# Nanobody designs against a DUF3303 protein

The target is a DUF3303 domain-containing protein from Rhodospirillaceae.

Target sequence: MKNFICVHEFKSESLQEKYFEAIRYFEDRSVSSIKDGKAHFLMNFNNGTESMKMFCWWEAVDADAIIEKLGEMNVFFETECIEMNNVFDTRTDQS

Starting nanobody, numbered sequentially along the chain: QVQLQESGGGLVQAGDSLRLSCAASGRTSDILIVGWFRQAPGKEREFVAGILVAFGLTHYADFVKGRFTISRDNVKNTVYLQMNSLKPEDTAVYYCAALTPFADSLGLENYDYWGQGTQVTVSS

Predicted structure:
Amino acid sequence: MKNFICVHEFKSESLQEKYFEAIRYFEDRSVSSIKDGKAHFLMNFNNGTESMKMFCWWEAVDADAIIEKLGEMNVFFETECIEMNNVFDTRTDQS
Amino acid sequence: QVQLQESGGGLVQAGDSLRLSCAASGRTSDILIVGWFRQAPGKEREFVAGILVAFGLTHYADFVKGRFTISRDNVKNTVYLQMNSLKPEDTAVYYCAALTPFADSLGLENYDYWGQGTQVTVSS
């Protein structure tokens, strides 16, 4: 499994609004997620309707597996996935 | 077209568990959200639980209180509702429903496709 940073850009304001209408109930009330197969969603970074871009961190076998896993989410935005396998995480040592 | 078929309903006693299944067929790649709803006689249909398919994120009605769990098997195109600690007030017809991104509204009440329902009866 490889690490990917994916950039999602909403196709229009209307689709952005529909997306956040749908996801709002799940982000606020999620209790679990399901992982399987060739792509695993890890994190999303977004600014709600104030940014036409979102960023995601995935583990996957390749970028095509991520696009396939996104399924009907691809209606809302275009996605570019960039493989990134080196991580420098200083959070635990910065305090 | 998406077709949904519920199964796993039945008669149980209070405190028992049941697992409901919702098998999807047809254009299942169009599904954004799968939800479970229920309707008791003389009452309005109410949301029970939902799962956002791509991310596996879930949402539960407040009355669930951790007793029910929604999950999905992507290989079988099947969504499950595990119902634990059942109470007589859980007696209802349980429906699964699918929401696509093309619906007029993507709120919890505006699902495009509905199954025919499965009866769950909980005796005291």

Every structure and outcome here comes from a prediction, and none from a measurement.

## CDR3 and CDR1

The first design, L108I+D112E, is predicted to weaken binding relative to the starting nanobody, which remains the parent. In CDR3, L108 rests against target Y25, whereas I108 finds no lasting partner. Position 112 has none with either side chain. Other contacts shift too, and binder S105 loses its hydrogen bond to target E21. Isoleucine's earlier branch may suit Y25 less well, but the two changes cannot be judged separately.

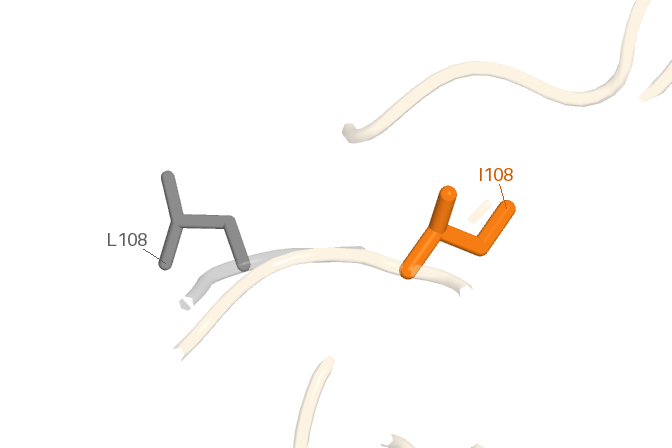
L108I with the old binder laid onto the new pose, the old side chain in gray and the new in orange; target residues, blue in close-ups, are too distant to be drawn. In every panel, a dashed line is a polar contact in that particular model; some don't hold up in repeat predictions, and the text doesn't count them.

D30G+S105R leaves computed binding about where it was. Glycine removes a CDR1 negative charge close to target E72, and R105 replaces serine's hydrogen bond to target E21 with a salt bridge and some packing. Both look favorable, so the contacts do not explain the lack of gain. Neither change is kept.

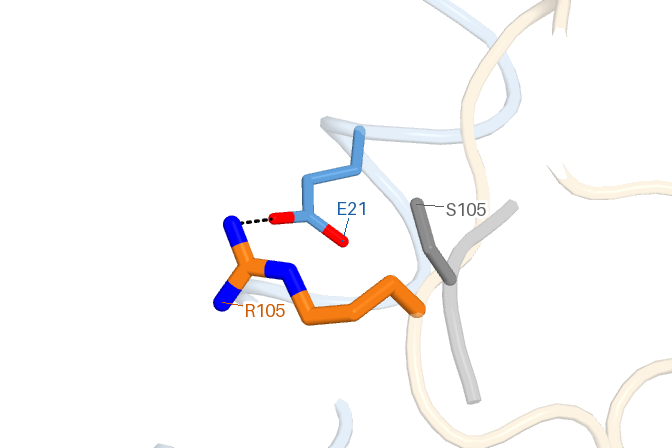
S105R beside target E21.

## CDR2 and the target's hydrophobic patch

With A54T, the nanobody is less likely to bind, by the model, and alanine stays. A54 lies against target L70. The threonine design cannot be placed reliably, so it is only an inference that a hydroxyl or a branch near the backbone fits this nonpolar spot poorly.

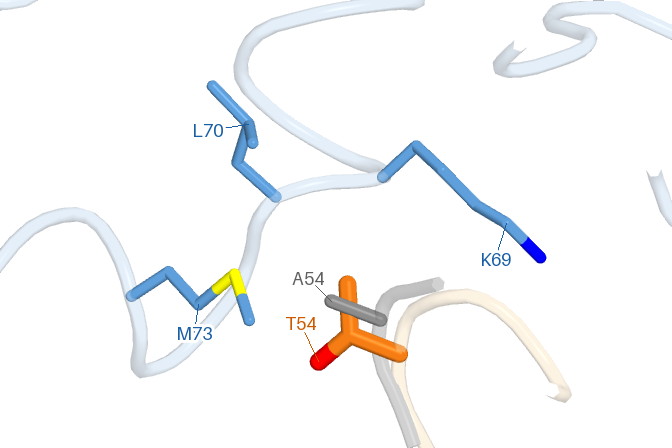
A54T with target K69, L70 and M73.

L52F is predicted to diminish binding sharply and is dropped. The parent's L52 nestles among target I23, F26 and M73, while the new design has no dependable pose. A rigid ring may be too bulky for the space that leucine fills.

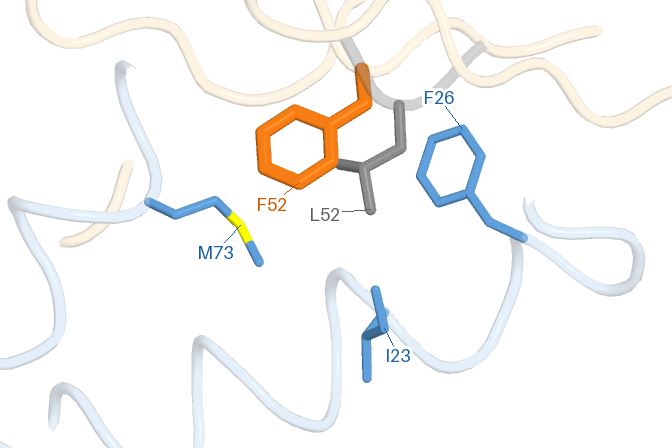
L52F with target I23, F26 and M73.

Computed binding goes up with F55L+L57F, which becomes the parent. Binder position 55 gives up target F41, L70 and M73, keeping only W58. Position 57, previously touching just target F26, now also reaches I23, R29, V31 and F41. Nearby, binder H59 gains a hydrogen bond to target E27. In effect the aromatic ring moves along the loop to a place where it seems to cover more nonpolar surface, though this design alone cannot divide the credit.

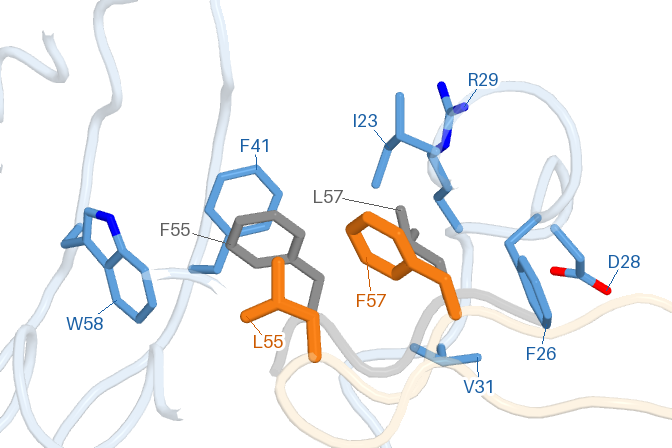
F55L+L57F among target I23, F26, R29, V31, F41 and W58.

## Loop backbones along the interface

G107A makes no appreciable difference to predicted binding and is not kept. In CDR3, the G107 backbone hydrogen-bonds to target E21, whereas alanine only grazes E21 and Y25. That bond appears dispensable.

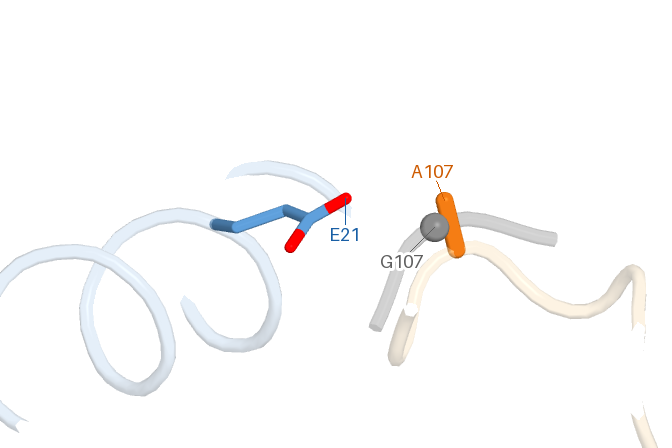
G107A beside target E21.

A54P is predicted to strengthen binding and joins the parent. Proline retains alanine's contact with target L70 and adds M73. Its ring supplies nonpolar surface without threonine's hydroxyl, and it may also hold the CDR2 turn in a useful shape.

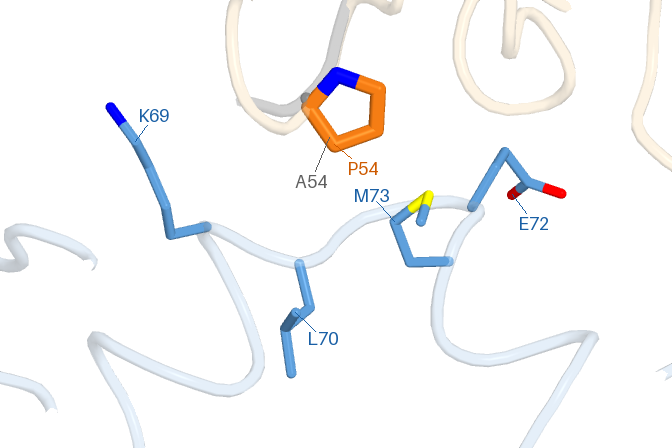
A54P with target K69, L70, E72 and M73.

Computed binding goes down with T58F, so threonine remains. The backbone of binder T58 hydrogen-bonds to that of target D28, while F58 leans on target S30 instead. Binder H59 also loses its hydrogen bond to target E27, and binder F57 loses target R29. The large ring probably disturbs the close fit between CDR2 and this target loop.

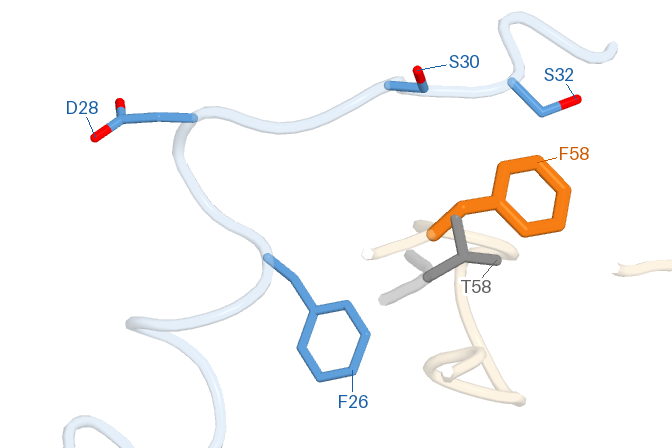
T58F with target F26, D28, S30 and S32.

G56I+F57Y makes the nanobody much less likely to bind, by the model, and is discarded. Binder G56 just brushes target D28 and V31, whereas I56 reaches target I34. Y57 keeps target F26, R29 and F41 but trades nonpolar I23 for polar S33. The hydrogen bonds from binder T58 to target D28 and from binder H59 to target E27 both disappear. Lost glycine flexibility, added bulk or a hydroxyl in a greasy site could each displace the loop.

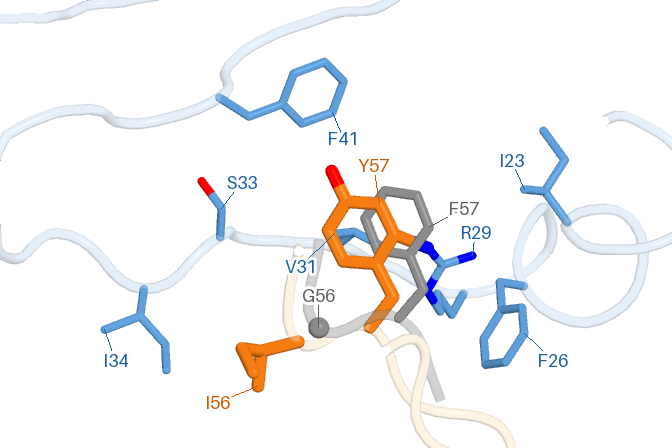
G56I+F57Y among target I23, F26, R29, S33, I34 and F41.

## Nonpolar side chains of CDR3 and CDR2

For P101Q+L106V, computed binding falls steeply, and the parent stands. Binder P101 sits against target E72, V75 and F76, with its backbone hydrogen-bonded to K18. Binder L106 covers target K18, A22 and F76. The new design has no trustworthy pose. Plausibly, glutamine sacrifices a rigid nonpolar contact or valine is too short, but their shares are unknown.

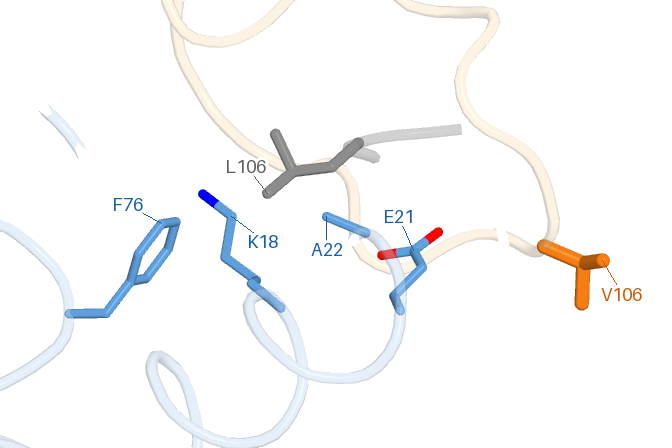
L106V laid onto the parent's pose, with target K18, E21, A22 and F76.

L55E+F57Q is predicted to weaken binding greatly and is set aside. In the parent, L55 meets target W58, and F57 meets target I23, F26, R29 and F41. The model cannot settle on a placement for the new design. Burying a carboxylate and an amide against this largely hydrophobic surface would probably be costly.

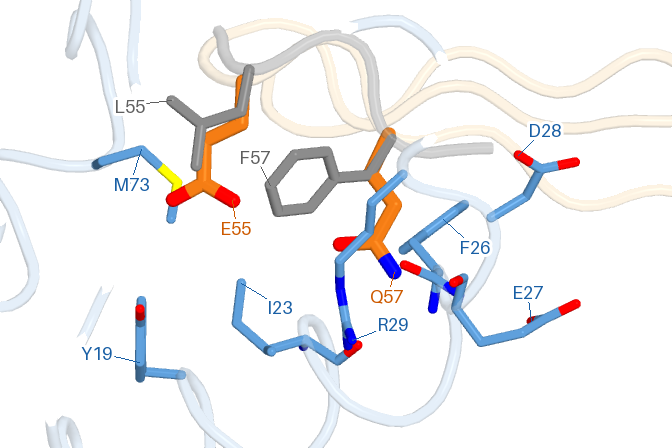
L55E+F57Q laid onto the parent's pose, with target Y19, I23, F26, R29 and M73.

With I51L, the nanobody is about as likely to bind as before, by the model, and isoleucine is retained. Either side chain only skims target F26, which suggests that this CDR2 position contributes little directly.

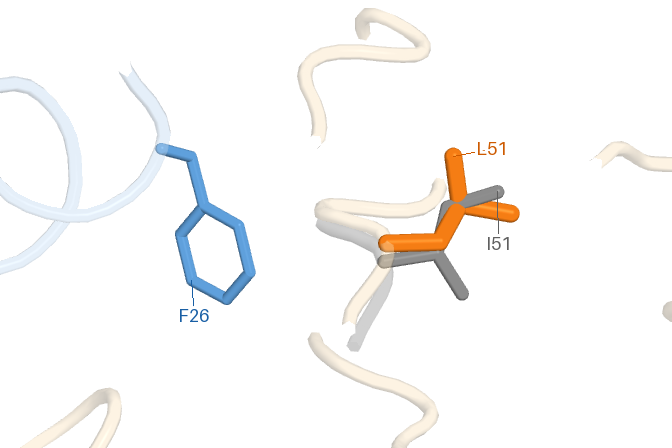
I51L beside target F26.

Computed binding holds level with G107L+L108I, and the pair is not carried forward. Binder L107 rests on target E21, which glycine only grazes in this comparison. I108 keeps leucine's contact with target Y25, and binder F57 picks up target V31. Isoleucine can therefore reach Y25 in this setting, unlike in the first design, and this edge of CDR3 seems tolerant.

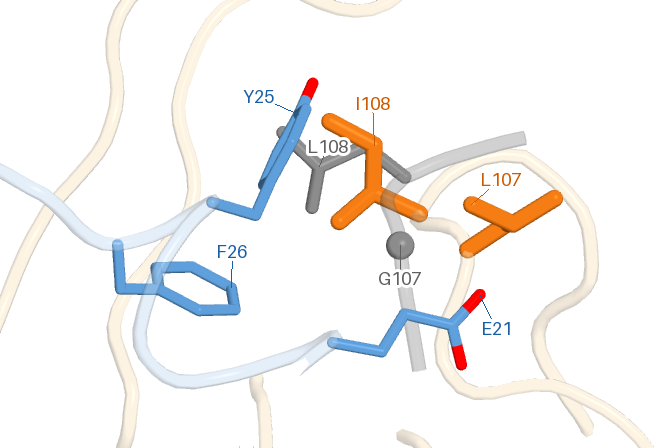
G107L+L108I with target E21, Y25 and F26.

L55F, a return to the starting residue, is predicted to diminish binding, so leucine stays. Phenylalanine touches target W58, L70 and M73, while leucine touches only W58. The wider contact does not explain the loss, though the ring may crowd a surface shared with binder P54 and F57. With those neighbors in place, this single change shows that the model prefers leucine.

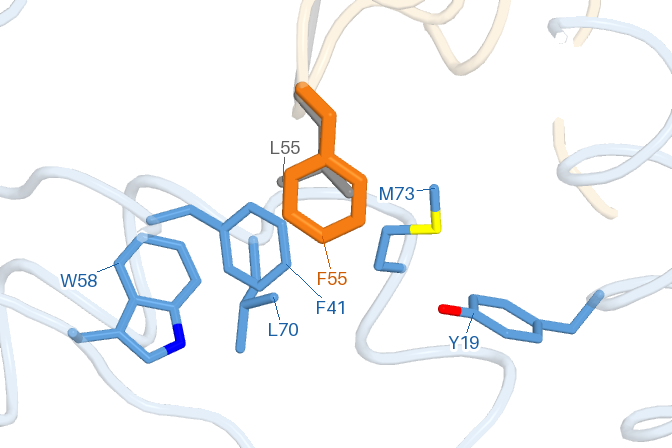
L55F among target Y19, F41, W58, L70 and M73.

## Around target E72 and E21

D30S+D112E is predicted to boost binding and becomes the parent. Binder D30 holds a negative charge near target E72, whereas neutral S30 makes only slight contact with it. Position 112 again has no lasting target partner. Relief of repulsion is a plausible reason, but D30G+S105R also removed that charge without a gain. Serine may support the loop better than glycine, or the accompanying changes may matter, since D30S is never tested alone.

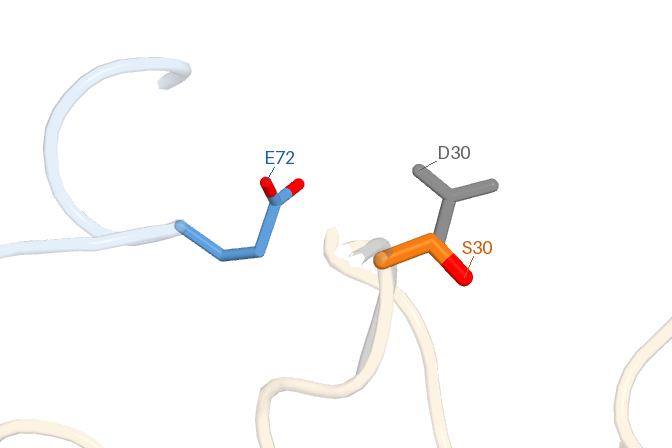
D30S beside target E72.

G107A, tried on this parent, leaves predicted binding essentially unchanged and is not adopted. Alanine exchanges glycine's backbone hydrogen bond to target E21 for packing against E21 and Y25, while binder L108 loses its hold on Y25. The gains and losses may cancel.

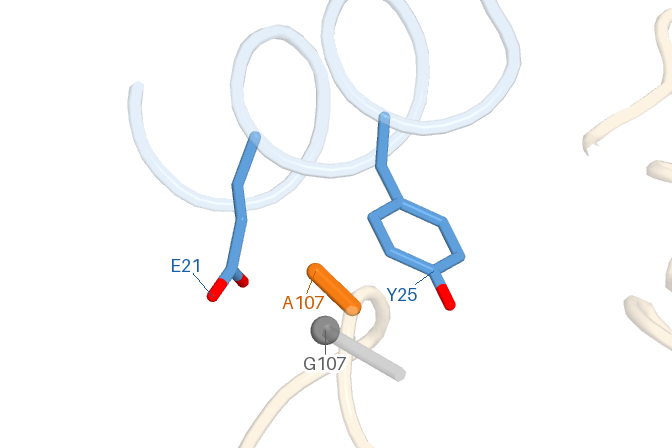
G107A with target E21 and Y25.

## The whole interface

The best design carries D30S+A54P+F55L+L57F+D112E. By the model, it is far more likely to bind than the starting nanobody, and its interface is predicted with confidence.

Final sequence: QVQLQESGGGLVQAGDSLRLSCAASGRTSSILIVGWFRQAPGKEREFVAGILVPLGFTHYADFVKGRFTISRDNVKNTVYLQMNSLKPEDTAVYYCAALTPFADSLGLENYEYWGQGTQVTVSS

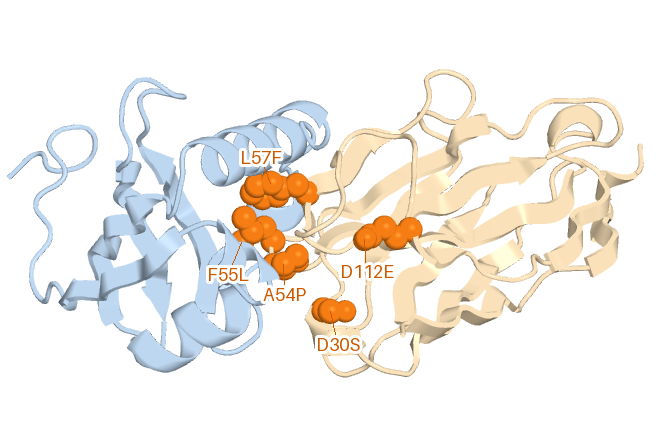
The final complex, with the target in pale blue, the binder in pale orange and the side chains that differ from the start as orange spheres.

The predictions favor a nonpolar CDR2 with carefully sized side chains. Binder L52 lies on target F26 and M73, P54 on target L70 and M73, and L55 on target W58. The aromatic ring does best at binder position 57, among target I23, F26, R29 and F41. Beside this cluster, binder T58 and H59 hydrogen-bond to the target stretch from Y25 to D28.

In CDR3, the predictions favor keeping P101 and L106 against the surface around target F76, along with backbone hydrogen bonds from binder P101 and A103 to target K18. Binder position 107 accepts larger side chains without benefit. In CDR1, a neutral serine near target E72 is favored, at least together with D112E.

The predictions argue against a ring at binder position 52 or 58, a ring at 55 alongside P54 and F57, and threonine at 54. They also disfavor a polar pair at 55 and 57, and the combinations G56I+F57Y, P101Q+L106V and L108I+D112E. Extra contacts alone do not reliably raise computed binding: what seems to matter is filling the hydrophobic patch while leaving the neighboring hydrogen bonds intact.